# Designing a minibinder for a Megamonas sigma factor

The binder covers a largely helical surface of a sigma-70 family RNA polymerase sigma factor from Megamonas. Basic and aromatic side chains line much of this patch, alongside a glutamate and a short loop.

Target sequence: MTKIDEAKEYLQQVYKAKQVCLRCNADLEELRATSIMLIPSYKERTGFSNIKHDTSDFISKLEQQEEEMERLKLEWLNKRIEIKSFLNNINMSENIKNVLILRYVSLRKWEEIACSINCSFRWVHTLHSQGLSIVAKKIKN

Starting binder: SDDDEDDEEAEAEDQNDNPPTYDTLMRRLRRSQRRLRRVKGKDPEKEQMYRMLIRNTKMDIRDLQ

Predicted structure:
């Protein structure tokens, strides 16, 4: 694995944390949709222990998934803060720093980055390559 | 649909960290022109974005020649 590949892998942590959050949120939305259809009227149900047992187990599962979602959101937020702080503490030109932040923290597409800083695509990719080289040296140190 | 095809093409190009080739720049130009025609008069922010993409892509193509 090259030094540049290591730098990119380090910077990609925000994207990876976002993808974990998106999958967890999709699972949670599916579970919530199911619970609305499955929760019986508790006022009209008496003496049916198997039904109450299944509902209580399902509610516990829902609560566990909601806690996991909140943990993952916090991890994603912390990664954004960590990577942005790391980039802001490196001595590099503002254009290079902005490309890296837009790409790896704000998760913008190359077309959006080129428009945002009003630069050619070739120049944006040059700035990106220069930024990865700088980051690779900092990770080693 | 045409929008879906353009989105898939743009996503594939976005995965490449290397400077774009002439063929890639020509595809971006044609795609941005199609996208501009579809949003013209409907979405001012996207219209401005596509006009900027077209201009910047034309400059990149000129600089390769």
């Amino acid at each position: 694995m090259t030094k540049i590949d290591e730098a990119k892998e380090y910077l990609q942590q925000v994207y990876k944390a976002k993808q974990v959050c998106l999958r967890c949120n999709a699972d949670l939305e599916e579970l919530r949709a199911t619970s609305i259809m499955l929760i019986p009227s508790y006022k009209e149900r008496t003496g049916f222990s198997n039904i109450k047992h299944d509902t209580s187990d399902f509610i516990s599962k829902l609560e566990q998934q909601e806690e996991e979602m909140e943990r993952l959101k916090l991890e994603w937020l912390n990664k954004r803060i960590e990577i942005k702080s790391f980039l802001n503490n490196i001595n590099m030109s503002e254009n290079i720093k902005n490309v890296l932040i837009l790409r790896y923290v704000s998760l913008r597409k190359w077309e959006e980055i080129a428009c945002s800083i009003n630069c050619s695509f070739r120049w944006v990719h040059t700035l990106h390559s220069q930024g990865l080289s700088i980051v690779a040296k900092k990770i080693k140190n | 649909s045409d929008d879906d095809e353009d989105d898939e093409e743009a996503e594939a190009e976005d995965q490449n960290d290397n400077p774009p080739t002439y063929d890639t720049l020509m595809r971006r130009l044609r795609r941005s022109q199609r996208r501009l025609r579809r949003v013209k008069g409907k979405d001012p922010e996207k219209e401005q974005m596509y006009r900027m993409l077209i201009r910047n892509t034309k400059m990149d193509i000129r600089d390769l020649q």

The binder's first helix and the following loop face target K8, R103, W110 and H125. Its second helix faces target E111, and its third runs along the target from C115 to R122. Residues numbered above 65 always belong to the target.

All structures and binding outcomes here come from computation, not measurement. Each step makes substitutions in the template, the best binder so far.

## The helical faces and the acidic segment

Problem 1. What follows from R31V in helix 2 with M52L in helix 3?

Solution. The variant greatly underperforms in silico and has no reliable placement. In the template, R31 forms a salt bridge with target E111 and M52 rests on C115. Valine cannot pair charges, a plausible cause, though neither substitution is isolated.

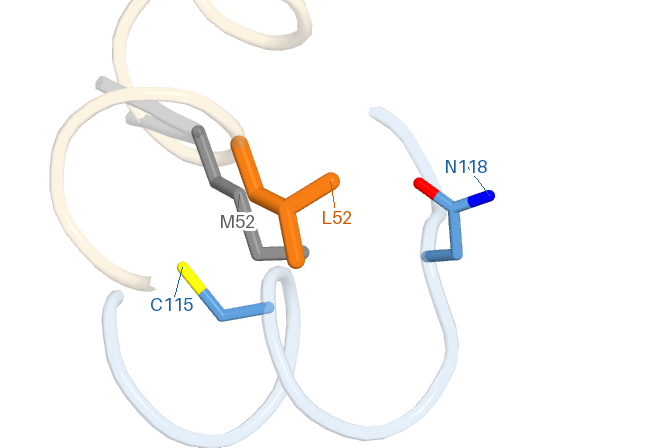
M52L near target C115 and N118, with the old side chain gray, the new one orange and target residues blue. Only one of the repeated predictions is pictured each time, with dashes for its possible hydrogen bonds; a bond that most other predictions lack is treated as absent in the text.

Problem 2. How does L25M in helix 2 fare with D60H in helix 3?

Solution. It underperforms badly, leaving the pose uncertain. L25 only grazes target F121, whereas D60 hydrogen-bonds to S120 and the F121 backbone. Bulky histidine probably fits poorly where a small carboxylate accepts these bonds.

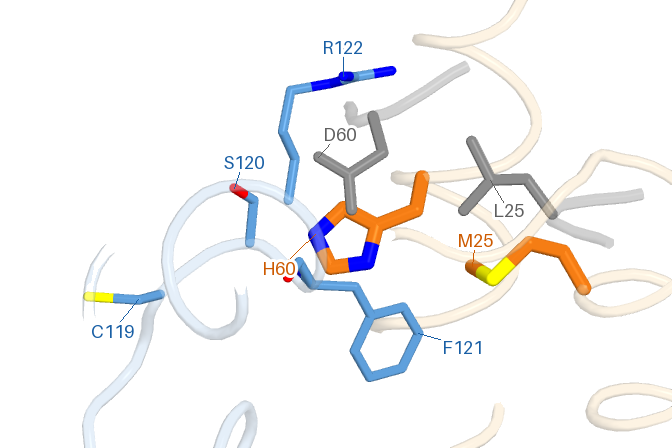
D60H and L25M near target C119, S120, F121 and R122.

Problem 3. What comes of E8D in helix 1 and Q48E in helix 3?

Solution. The design roughly ties with the template, which stays. Neither position makes lasting contact with the target, before or after.

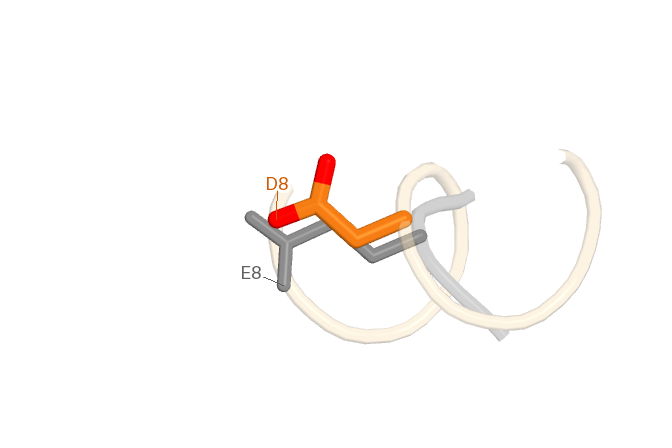
E8D, with no target residue near enough to draw.

Problem 4. What is the effect of D14N in helix 1 with N56A in helix 3?

Solution. This pair underperforms. N14 keeps hydrogen bonds to target R103 and W110 but lacks the charge for a salt bridge with R103, a likely cost. A56 gives up only faint contacts, and binder E11 loses its bridge to K109.

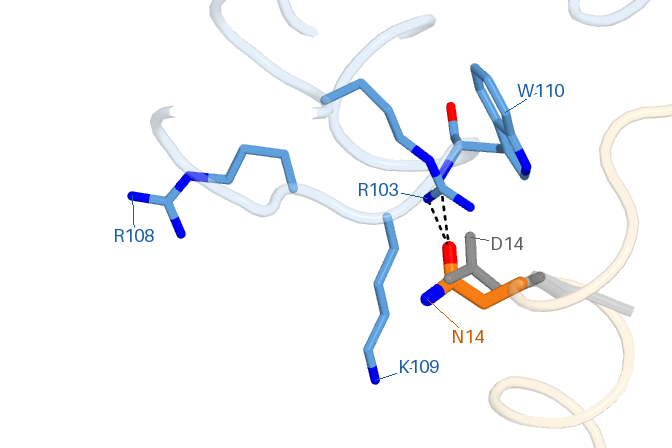
D14N near target R103, K109 and W110.

Problem 5. Where do R31W in helix 2 and R55M in helix 3 leave the design?

Solution. It underperforms by a wide margin, with no dependable pose. Tryptophan cannot replace the charge that R31 offers target E111. That seems the likelier loss, since R55 merely brushes N118.

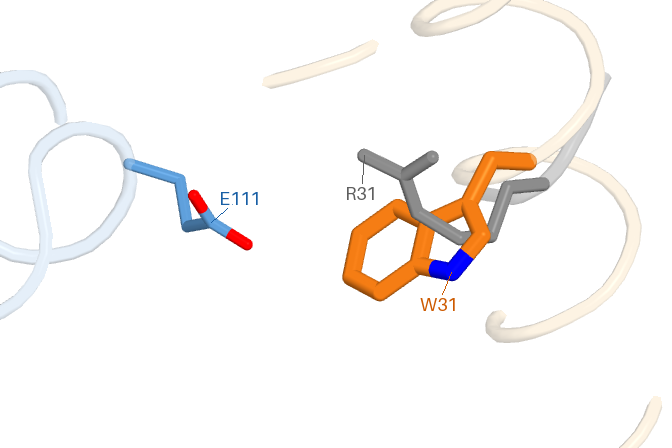
R31W near target E111.

Problem 6. How do D17N in the loop and R28Y in helix 2 compare?

Solution. They underperform, and the placement becomes doubtful. D17 pairs with target K8, hydrogen-bonds to W110 and H125, and touches H128, while R28 lies against F121. Losing either charge may matter.

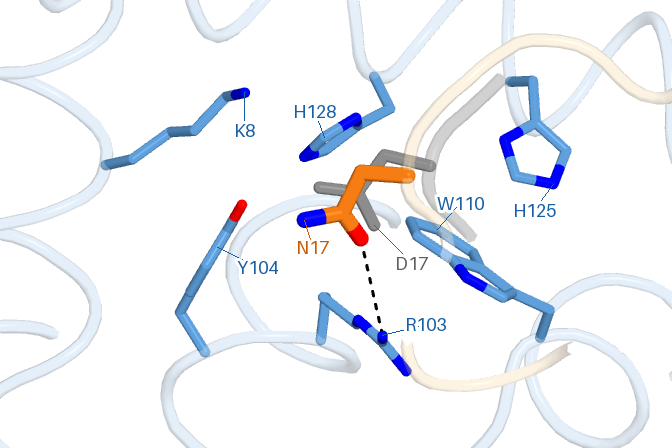
D17N near target K8, R103, W110, H125 and H128.

Problem 7. What happens with R28K in helix 2 and M52Q in helix 3?

Solution. The variant greatly outperforms in silico and becomes the template. K28 stays against target F121 and adds a salt bridge to E111. Q52 still rests on C115, and its amide adds hydrogen bonds to the C115 backbone and N118. Both gain polar partners while keeping their packing, so either could drive the improvement.

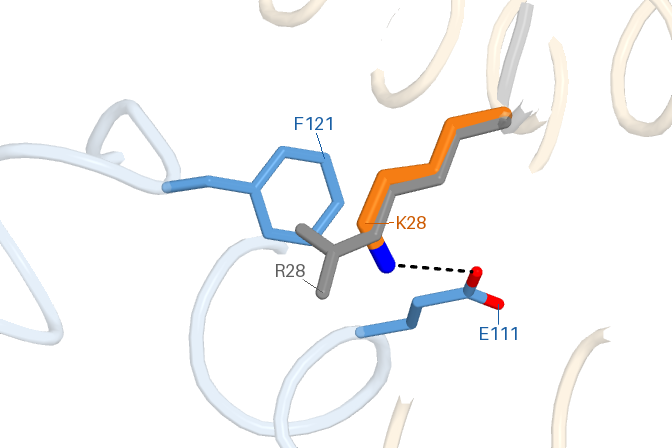
R28K near target E111 and F121.

Problem 8. What if D14N accompanies the reversal K28R?

Solution. The result underperforms sharply. Salt bridges from position 14 to target R103 and from 28 to E111 disappear. Hydrogen bonds and packing survive, which points to the lost charge pairs.

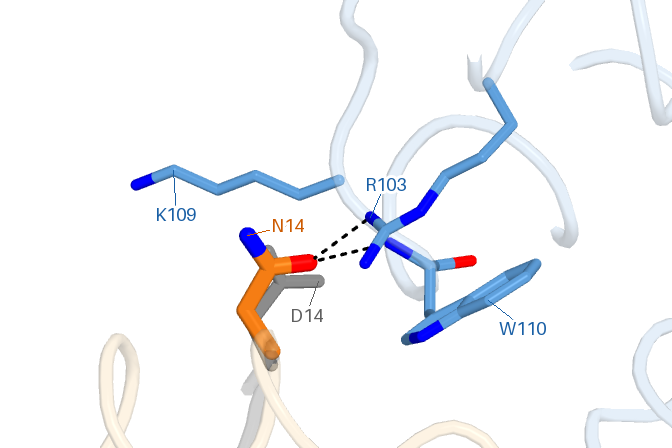
D14N near target R103, K109 and W110.

Problem 9. And if K28R comes with the loop substitution D17Q?

Solution. This also underperforms heavily, without a trustworthy pose. Glutamine is longer than aspartate and cannot form the salt bridge to target K8. Undoing K28, a partner of E111, may add to the cost.

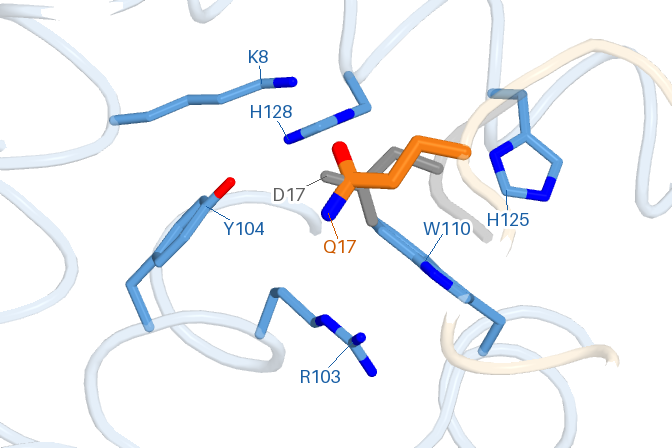
D17Q near target K8, R103, W110 and H125.

## The third helix and the flanking contacts

Problem 10. What do E13D in helix 1 and N56L in helix 3 bring?

Solution. The design outperforms the template and replaces it. Shorter D13 no longer sits near target E111, probably easing repulsion. Where N56 hardly made contact, leucine settles against A114, C119 and S120, apparently filling space over small side chains. Binder P20 and D60 gain contacts with R122, although K28 loses its E111 bridge. The credit cannot be divided between the substitutions.

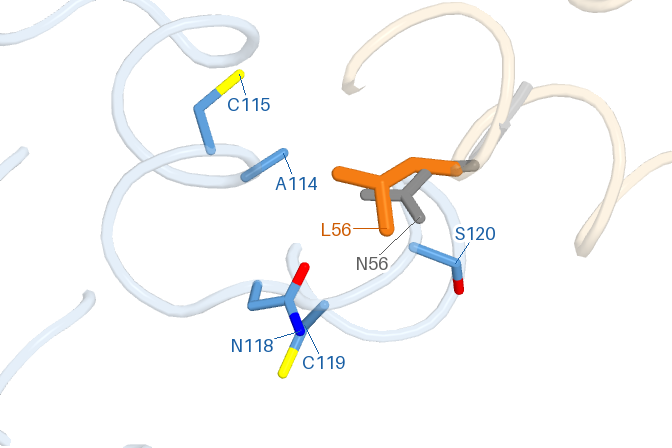
N56L near target A114, C119 and S120.

Problem 11. How does D60H fare alongside T21Q in the loop?

Solution. It underperforms severely and cannot be placed with confidence. T21 has no regular target partner, while D60 hydrogen-bonds to S120 and the backbones of F121 and R122. Together with step 2, this casts suspicion on histidine.

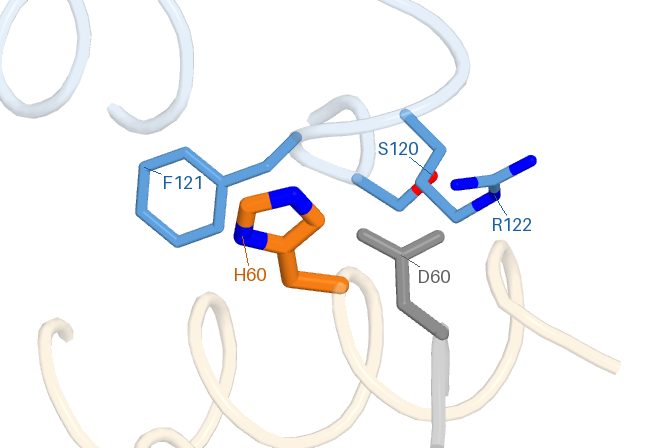
D60H, laid onto the earlier design's pose, near target S120, F121 and R122.

Problem 12. What results from D14S with T57I in helix 3?

Solution. The pair greatly underperforms. Serine keeps the main-chain hydrogen bonds but loses aspartate's links to target R103 and the W110 backbone. Binder D17 also loses its W110 bond, and the prolines lose contacts with R122. New contacts, including I57 against F121, apparently cannot compensate.

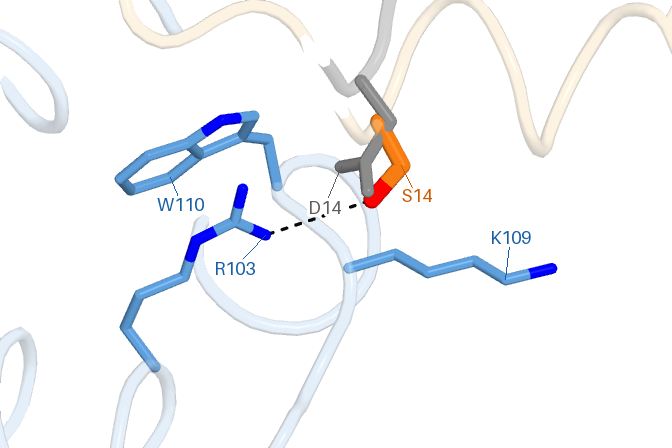
D14S near target R103, K109 and W110.

Problem 13. What about A10Q in helix 1 with L64E in helix 3?

Solution. The variant underperforms. Q10 gains a hydrogen bond to target E111, and E64 trades packing on R122 for a salt bridge. Binder K28 regains its E111 bridge, but R35 loses its own and P20 leaves R122. Added polar contacts may simply displace useful ones.

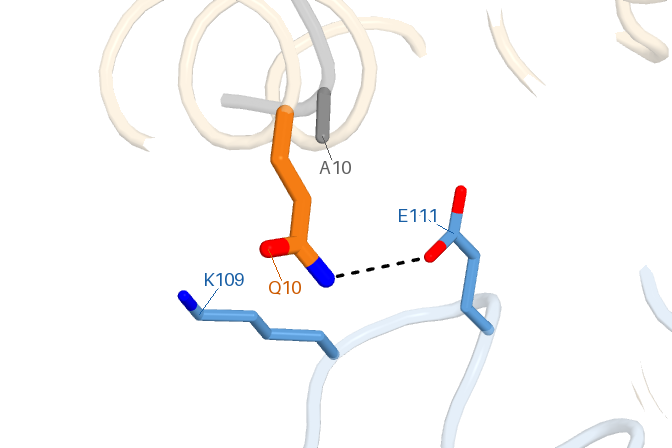
A10Q near target K109 and E111.

Problem 14. How do R55K and T57A, both in helix 3, perform?

Solution. They about match the template and are not kept. The hydrogen bond that R55 now makes to target N118 goes, as does binder R35's bridge to E111. New packing by binder A57, L25 and P20 may offset this.

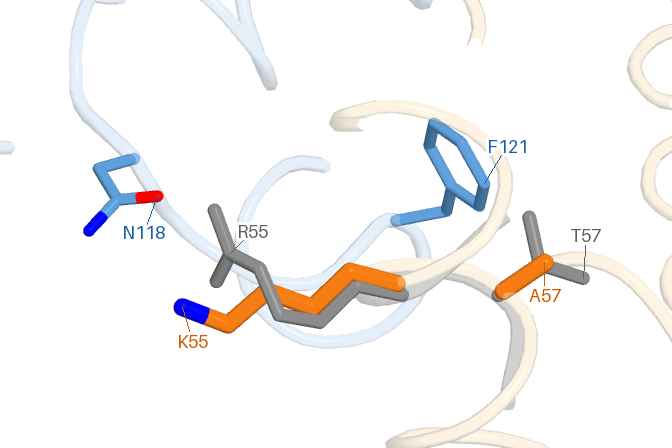
T57A and R55K near target N118 and F121.

Problem 15. What follows from R35N in helix 2 with R55L?

Solution. The design underperforms by a large margin. It adopts a different pose, with N35 off the target and L55 against I81. The old links to E111 and N118 vanish, but step 14 tolerates that, so those contacts alone do not explain the result.

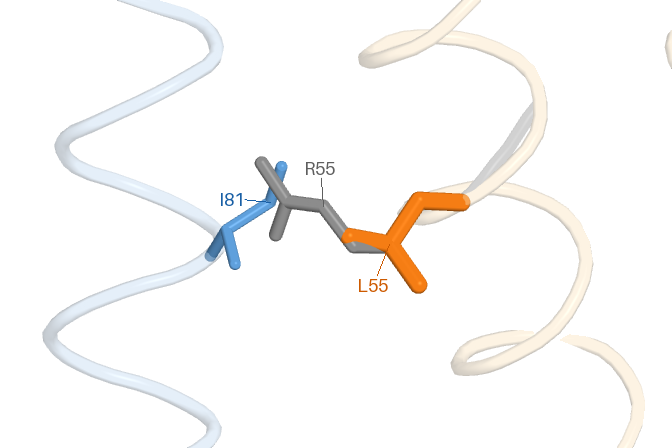
R55L near target I81, with the old binder laid onto the new pose.

## The basic patch and the packing surface

Problem 16. What do D14K in helix 1 and L64Y in helix 3 do?

Solution. They underperform markedly, and no credible pose emerges. Lysine brings positive charge to a position facing target R103 and K109, which probably repel it. Tyrosine may also disturb the contact of L64 with R122.

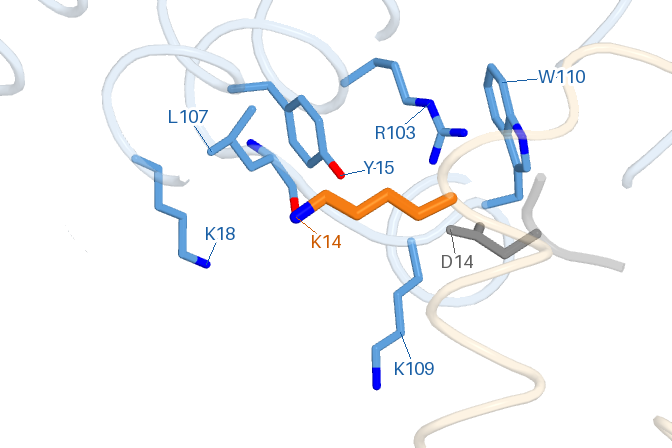
D14K near target R103, K109 and W110.

Problem 17. How does the loop respond to D17L and P19Q?

Solution. This variant greatly underperforms. Leucine lies against target W110, H125 and H128 but forfeits aspartate's hydrogen bonds and its salt bridges to target K8 and R103. Q19 keeps H125 but leaves R122, and binder P20 loses its R122 hydrogen bond. Packing seems a poor replacement for charge here, and removing proline may loosen the loop.

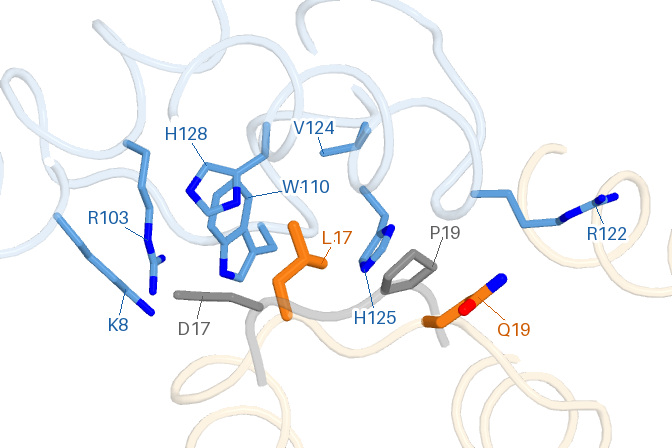
D17L and P19Q near target K8, R103, W110, R122 and H125.

Problem 18. What comes of L53A and L56Q in helix 3?

Solution. The pair underperforms heavily in silico. L53 covers target E111, C115 and F121, and L56 covers A114, C119 and S120. Neither small alanine nor polar glutamine maintains contact, suggesting that nonpolar bulk matters here.

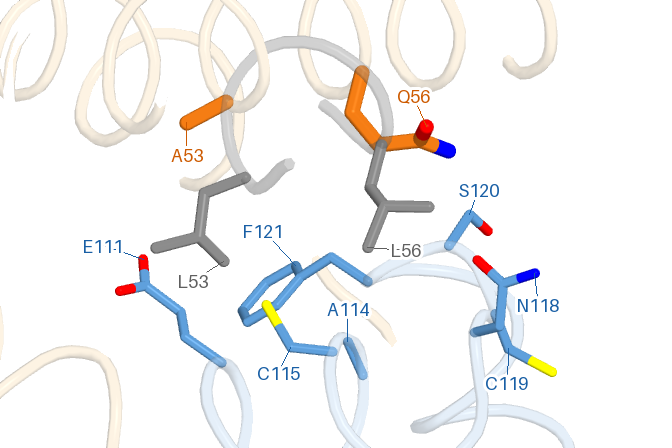
L53A and L56Q near target A114, C115, C119 and F121.

## The whole interface

The best design comes from step 10 and carries E13D, R28K, M52Q and N56L. It far outperforms the start in silico, with a confidently predicted interface.

Final binder: SDDDEDDEEAEADDQNDNPPTYDTLMRKLRRSQRRLRRVKGKDPEKEQMYRQLIRLTKMDIRDLQ

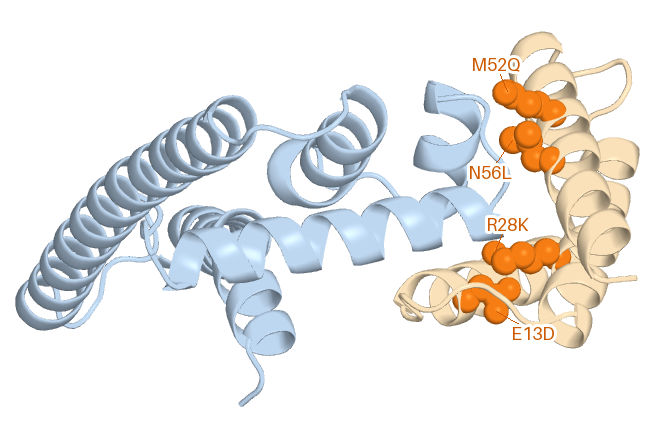
The final complex, with the target pale blue, the binder pale orange and side chains that differ from the start as orange spheres.

Because substitutions come in pairs, preferences at single positions are inferences. The predictions favor aspartate at binder positions 14 and 17, facing target R103, W110 and K8, and at 60, facing S120 and the adjoining backbone. They favor leucines at 53 and 56 for packing, prolines at 19 and 20 beside R122, and glutamine at 52 for hydrogen bonding. Around target E111, they favor lysine at 28, arginines at 31 and 35, and keeping acid at 13 out of reach.

They disfavor neutral or positive replacements for the key aspartates, uncharged residues at 31, and small or polar residues in place of the leucine pair.